# Fitting a minibinder to a GST N-terminal domain

How can a small helical protein cover greasy side chains while also satisfying the charged and polar groups beside them? That is the problem posed by this site on a GST N-terminal domain-containing protein from a Solirubrobacterales bacterium. All structures and binding effects described here are computed, not measured.

Target sequence: MSTKLHTCGASWLKIDAHPCWTVEKALNERGVDYEAVRGPTYPRSRRKAIEEHTNQRLLPVIETADGTWIREDSKVLIERINTGEFD

Starting binder, 93 residues: GFSEEELEEIRRRFEFIAKNKRELLDRGSRELFDRIEELLDRAARVGWDPEELRQVLRRMENIKSRKEVLRAAEDILEVIESFIDTKEKELSQ

Modelled complex:
Amino acid sequence: MSTKLHTCGASWLKIDAHPCWTVEKALNERGVDYEAVRGPTYPRSRRKAIEEHTNQRLLPVIETADGTWIREDSKVLIERINTGEFD
Amino acid sequence: GFSEEELEEIRRRFEFIAKNKRELLDRGSRELFDRIEELLDRAARVGWDPEELRQVLRRMENIKSRKEVLRAAEDILEVIESFIDTKEKELSQ
Repeated sequence: MSTKLHTCGASWLKIDAHPCWTVEKALNERGVDYEAVRGPTYPRSRRKAIEEHTNQRLLPVIETADGTWIREDSKVLIERINTGEFD
Repeated sequence: GFSEEELEEIRRRFEFIAKNKRELLDRGSRELFDRIEELLDRAARVGWDPEELRQVLRRMENIKSRKEVLRAAEDILEVIESFIDTKEKELSQ
């Protein structure tokens, strides 16, 4: 199973202000093998799977190959990516 | 960050887009546009790059369908709210 990035549907907004994009960019730059899973962008209440697995509605969320769902601030996720945690 | 002059330019540009897309805006799209406009000042105060926002507005100007306008508004609103949430959380430490 590969790492999954749960991200919003706003894939056209490839800008630094977009937290989902910044995490995806970090995965790409690190060369991590991952699958992008596009969830509902709006409203946040449509994010049933995210809410079920993380007890909150925010994106992005990394789902590890062993099935752990990680919700952290984008800067923290980027730091963890850059240490090779998801290689 | 935004200067006051840059922020006023962005507001005028956003208003121009809303006016030009008038025939494509239904009640839902209009409500989302109103919400985005409300958040522009807050996004600027927490450090949104003016060039990135200009890029977003340029993409919006090219939208030709009602469905695309609604989706773009939803996408932009989510991104701006997420950015504000993240930056305000960082500043509250």

The target offers a largely hydrophobic loop (Trp12, Leu13, Ile15, Ala17), the ring of Tyr42, positive Arg44 and Arg47, and a mixed stretch from Arg71 to Lys75. The binder meets them mainly with helix 4. Each candidate is compared with the baseline, the best design so far.

## 1. Ala72Asp + Glu81Arg + Glu90Tyr

What do these three swaps in helix 4 do? They are predicted to be severely damaging, and no reliable bound arrangement emerges. Binder Ala72 originally rests on target Trp12, while Glu81 and Glu90 graze target Arg44 and Lys75. An acid against an aromatic ring, or one arginine near another, could be unfavorable, but neither can be singled out. The starting design stays the baseline.

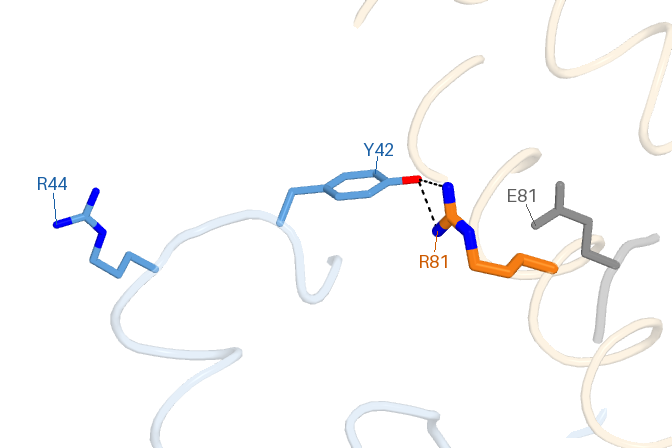
Glu81Arg near target Tyr42 and Arg44, with the old side chain gray, the new one orange and target residues blue. Only one of the repeated predictions is pictured each time, with dashes for its possible hydrogen bonds; the discussion ignores those that don't recur across predictions.

## 2. Thr86Glu

How does a longer, acidic side chain fare here? The modelled interaction gets much stronger. Threonine only brushes target Pro19, whereas glutamate lies against Pro19, Asp73 and Ser74 and hydrogen-bonds to both the backbone and side chain of Ser74. These bonds apparently outweigh the like charge of Asp73. This candidate becomes the baseline.

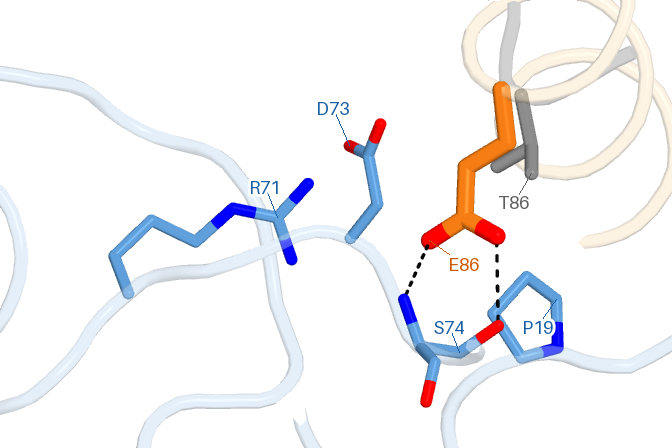
Thr86Glu with target Pro19, Arg71, Asp73 and Ser74.

## 3. Phe2Tyr + Asn62Thr + Ala72Lys

What follows from changing a loop, helix 3 and helix 4 together? The combination is predicted to improve binding. Binder positions 2 and 62 make no lasting target contact before or after. Lys72 leans on target Trp12, as alanine does, and its long chain and positive tip may suit the ring, though its share of the gain is unknown. All three swaps enter the baseline.

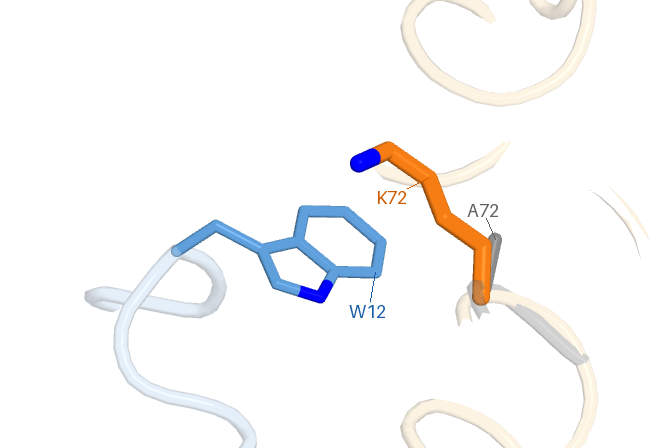
Ala72Lys beside target Trp12.

## 4. Glu52Leu + Arg59Ala + Lys89Arg

How does the binder respond to two nonpolar replacements and a different base? It is far less likely to bind, by the model. In helix 3, Glu52 hydrogen-bonds to the backbone of target Asp16 and Ala17. Leucine touches both but cannot make those bonds. Ala59 still meets target Trp12, and Arg89, in helix 4, keeps the salt bridge to target Asp73 while nearing positive Arg71. Binder Leu32 and Trp48 also lose target Tyr42 and Ile15, respectively. The lost bonds are a plausible cause, despite a new one from binder Gln55.

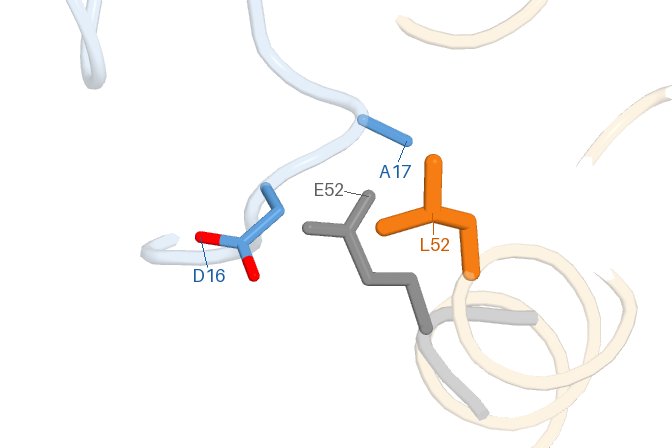
Glu52Leu with target Asp16 and Ala17, the old binder laid onto the new pose.

## 5. Leu24Ile

What does exchanging isomers in helix 1 do? It is predicted to weaken binding. Neither side chain holds a target contact, yet the interface rearranges: binder Leu32 leaves target Tyr42 as Arg35 arrives, and Trp48 and Glu52 leave target Ile15 as Val56 arrives. Branched isoleucine may alter how the helices fit together, an indirect effect the contacts cannot confirm.

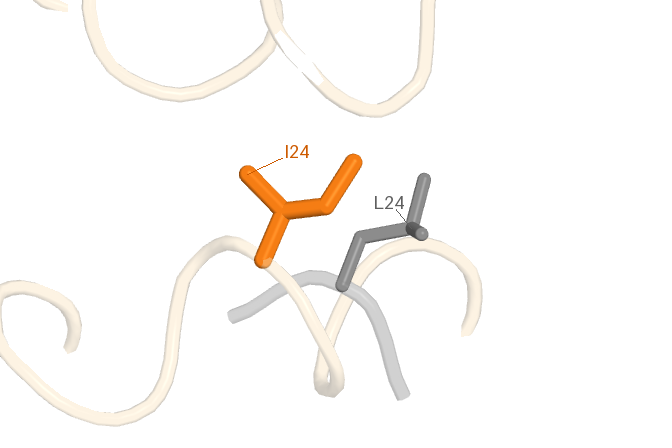
Leu24Ile, with no target residue close enough to be drawn.

## 6. Glu78Asp

What happens when this helix 4 acid is shortened by one carbon? The swap is predicted to be highly damaging. Like glutamate, Asp78 sits against target Thr41 and forms salt bridges with Arg44 and Arg47. It even adds a backbone hydrogen bond with Arg44, which binder Glu81 now pairs with too. The contacts do not explain the loss, though the shorter reach may strain the geometry.

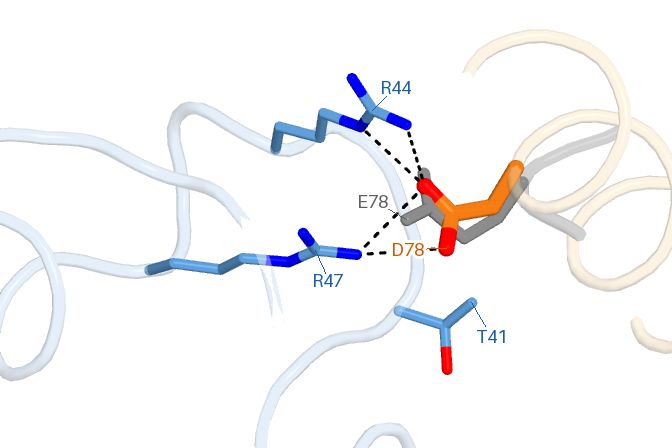
Glu78Asp with target Thr41, Arg44 and Arg47.

## 7. Leu39Arg + Arg59Ala + Lys89Arg

How do two swaps from candidate 4 behave alongside one in helix 2? Together they are predicted to be advantageous. Binder position 39 stays clear of the target, Ala59 remains on target Trp12, and Arg89 pairs with target Asp73 despite nearby Arg71. Binder Arg35 gains a hydrogen bond to target Tyr42. No swap can claim the credit, but the comparison casts suspicion on Glu52Leu in candidate 4. All three join the baseline.

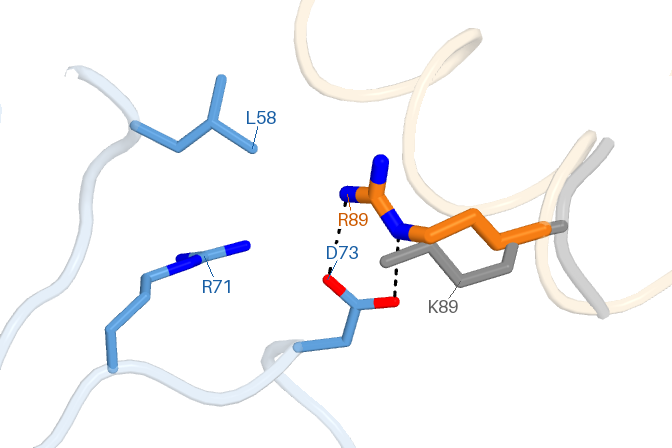
Lys89Arg with target Leu58, Arg71 and Asp73.

## 8. Glu78Lys + Glu81Leu + Glu86Met

What comes of replacing three glutamates in helix 4? The modelled interaction gets much weaker. Lys78 abandons target Thr41, Arg44 and Arg47, and Leu81 loses a faint contact with Arg44. Met86 gives up the hydrogen bonds to target Ser74 and the salt bridge that baseline Glu86 makes with target Arg71. The binder shifts position, probably because these positive and polar groups have lost their partners.

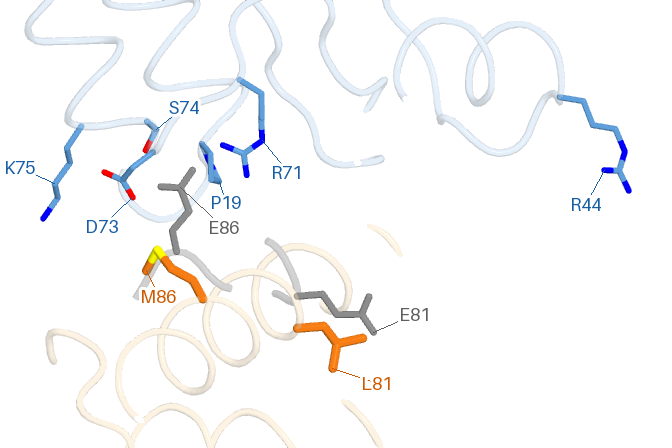
Glu86Met and Glu81Leu near target Pro19, Arg44, Arg71, Asp73, Ser74 and Lys75.

## 9. Glu74Ser + Asp85Asn + Glu86Ser

How do neutral polar groups perform in place of acids? They are predicted to impair binding greatly. The binder's new Ser74 no longer reaches target Tyr42, and Asn85 trades a salt bridge with target Arg44 for a hydrogen bond. Ser86 merely skims target Asp73, losing the bonds to target Arg71 and Ser74. Polarity without length or charge seems insufficient.

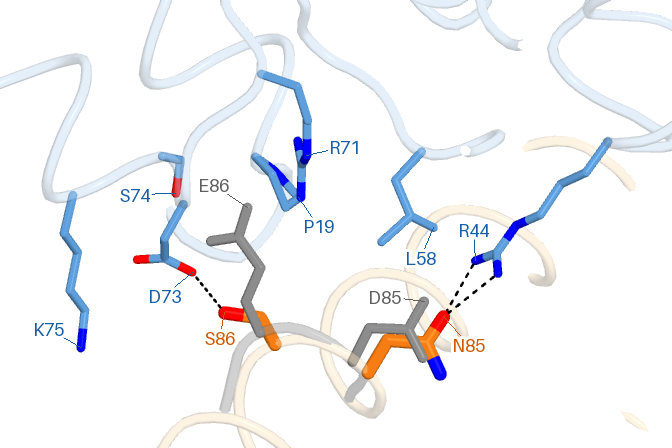
Glu86Ser and Asp85Asn near target Pro19, Arg44, Arg71, Asp73 and Ser74.

## 10. Leu32Phe + Arg35Glu + Glu52Asp

Where do a new ring, a reversed charge and a shorter acid lead? This candidate is much less likely to bind, by the model. In helix 2, Phe32 preserves the contact with target Tyr42, but Glu35 drops arginine's hydrogen bond to it. Asp52 still bonds to the backbone of target Ala17, yet loses the bond to Asp16 while staying near its negative charge. Either loss could contribute.

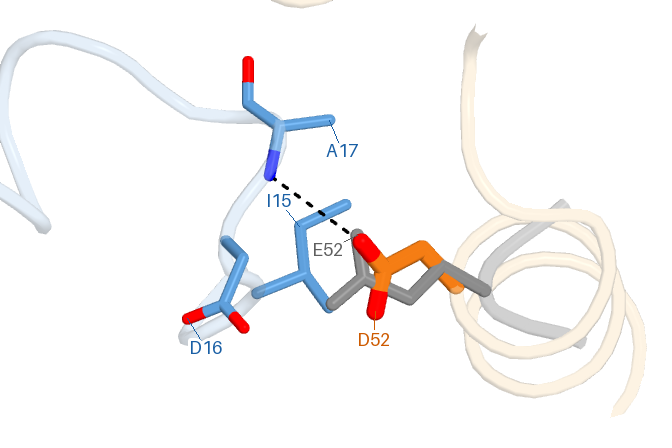
Glu52Asp with target Ile15, Asp16 and Ala17.

## 11. Glu52Leu + Arg66Pro + Phe83Met

What does leucine at position 52 do alongside two helix 4 swaps? The set is predicted to weaken binding. Leu52 again forfeits the backbone bonds to target Asp16 and Ala17, and binder Gln55 steps in to bond with Asp16. Met83 keeps phenylalanine's contact with target Ala17. Position 66 lies off the interface, although proline could affect the helix. Glutamine's help appears insufficient to offset the combined changes.

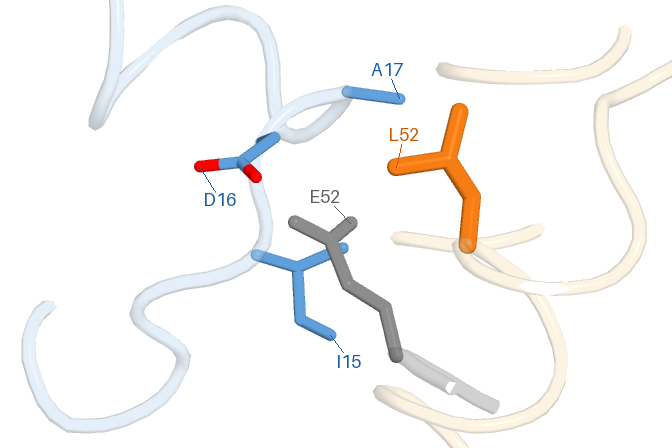
Glu52Leu with target Ile15, Asp16 and Ala17.

## 12. Ile76Glu

What if this hydrophobic helix 4 residue becomes an acid? The modelled interaction gets far weaker. Both side chains lie against target Trp12, so the contact survives but its chemistry changes. Isoleucine offers the ring a nonpolar surface, while glutamate likely pays for shedding water without gaining a positive partner.

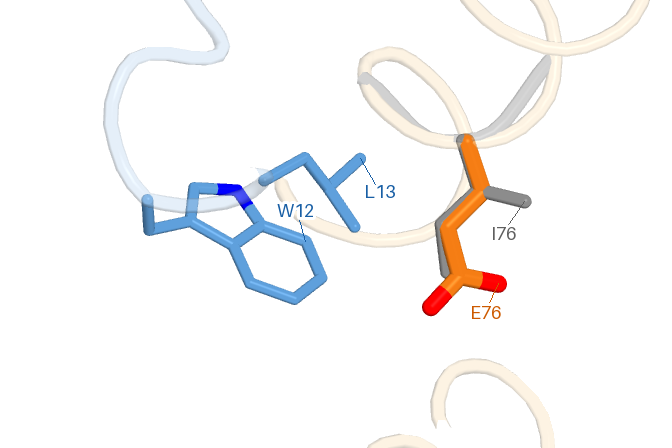
Ile76Glu beside target Trp12 and Leu13.

## 13. Asp75Gly + Glu78Gly + Glu90Leu

What is the effect of two glycines and a leucine in helix 4? They are predicted to be very damaging. Gly75 loses aspartate's snug fit against target Ala10 and Trp12, and its hydrogen bond to Trp12. Gly78 cannot pair with target Arg44 or Arg47, and Leu90 loses the baseline's salt bridge to target Lys75. Glycine may also loosen the helix.

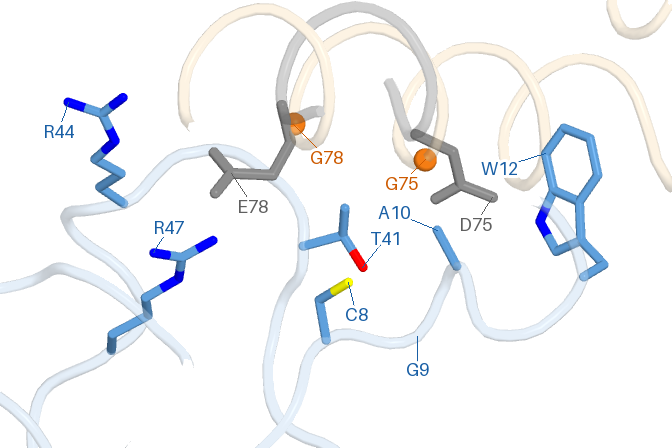
Asp75Gly and Glu78Gly near target Ala10, Trp12, Thr41, Arg44 and Arg47.

## 14. Leu32Tyr + Ala59Leu + Glu74Asn

How do swaps around the target's two aromatic rings play out? They are predicted to weaken binding sharply. Leu59 stays on target Trp12, but target Tyr42 is largely uncovered: binder Tyr32 loses touch, Asn74 only grazes it, and unchanged Leu77 comes away. That exposure is a likely cause, though extra bulk at position 59 may also matter.

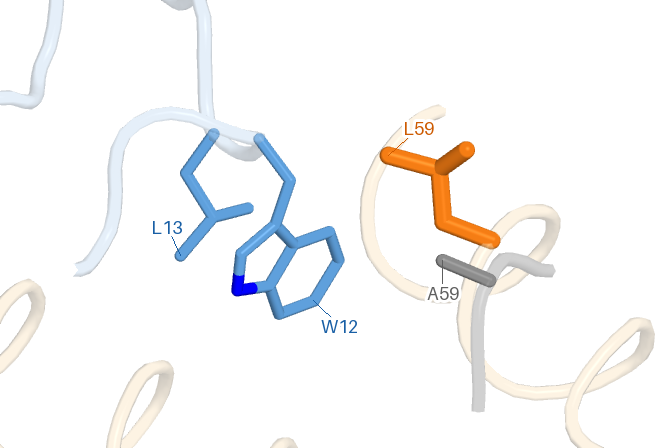
Ala59Leu beside target Trp12 and Leu13.

## 15. Trp48Ile + Val56Ala + Glu90Lys

What results from two smaller hydrophobes and a charge reversal? The binder becomes far less likely to bind, by the model. Its loop residue Trp48 spans target Ile15 and Ala17, whereas isoleucine reaches only Ala17. Position 56, in helix 3, touches the target lightly either way. Lys90 loses the salt bridge to target Lys75 and may repel it. Both reduced coverage and mismatched charge could contribute.

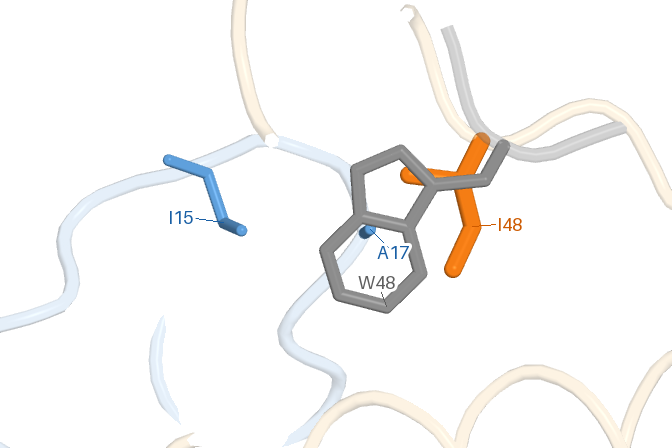
Trp48Ile with target Ile15 and Ala17.

## 16. Glu74Asp + Leu77Glu + Ser82Arg

How does helix 4 respond to these charged replacements? They are predicted to impair binding severely, leaving no trustworthy model of the complex. In the baseline, binder Glu74 and Leu77 cover target Tyr42, and Ser82 nestles against target Pro19. Shorter or more polar side chains may cover the ring poorly, and arginine may crowd the space near target Arg44, but these remain guesses.

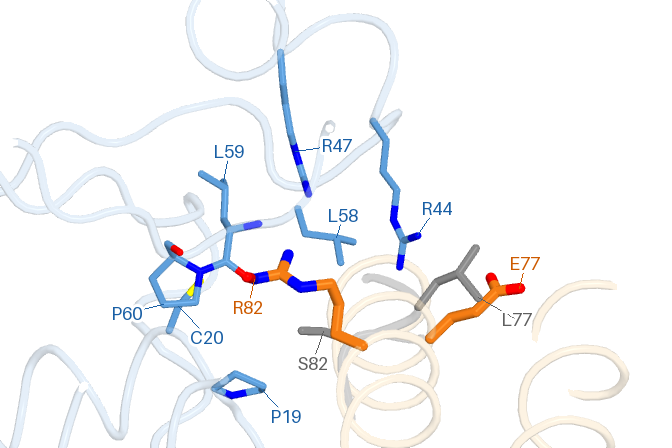
Ser82Arg and Leu77Glu near target Pro19, Arg44, Arg47 and Leu58.

## 17. Phe16Arg + Trp48Val + Glu52Leu

What happens when positions 48 and 52 change along with helix 1? The modelled interaction gets weaker. Binder position 16 has no stable target contact in either form. Val48 lets go of target Ile15 and Ala17, and Leu52 again lacks the backbone bonds, with binder Gln55 bonding to target Asp16 instead. Binder Leu32 and Leu77 also leave target Tyr42. A looser hold on both patches may explain the decline.

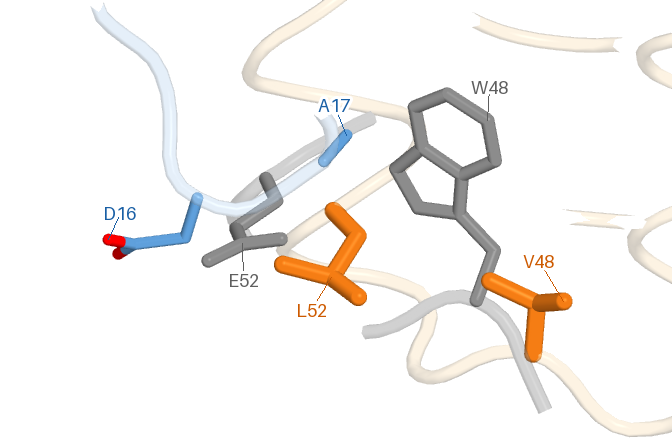
Glu52Leu and Trp48Val near target Asp16 and Ala17, the old binder laid onto the new pose.

## The resulting design

Candidate 7 is the best overall, with a confidently modelled interface and much stronger predicted binding than the start. It carries Phe2Tyr + Leu39Arg + Arg59Ala + Asn62Thr + Ala72Lys + Thr86Glu + Lys89Arg.

Final sequence: GYSEEELEEIRRRFEFIAKNKRELLDRGSRELFDRIEERLDRAARVGWDPEELRQVLRAMETIKSRKEVLRKAEDILEVIESFIDEKERELSQ

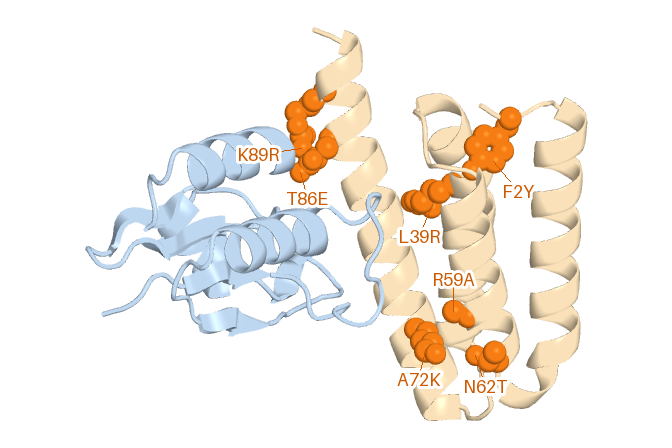
The final complex, with the target pale blue, the binder pale orange and side chains that differ from the start as orange spheres.

## What this target wants

The predictions favor an acidic edge along the binder's helix 4. Single swaps give the clearest evidence: glutamate beats threonine at position 86, where it reaches target Ser74 and Arg71, and beats aspartate at position 78, facing target Arg44 and Arg47. With less certainty, they support binder Asp85 against target Arg44, Glu90 against target Lys75, and a base at position 89 against target Asp73.

Around target Trp12, the models favor hydrophobic Ile76 and retain hydrogen-bonding Asp75, with Lys72 and Ala59 accommodated. Binder Trp48 covers target Ile15 and Ala17, while Glu52 bonds to that loop's backbone. Binder Leu32, Arg35, Glu74 and Leu77 surround target Tyr42. Evidence for most of these comes from combined swaps.

The predictions argue against shortening or neutralizing the interface acids, placing an acid at position 76, shrinking Trp48 or uncovering target Tyr42. Even a conservative swap away from the interface, such as Leu24Ile, can lower predicted binding.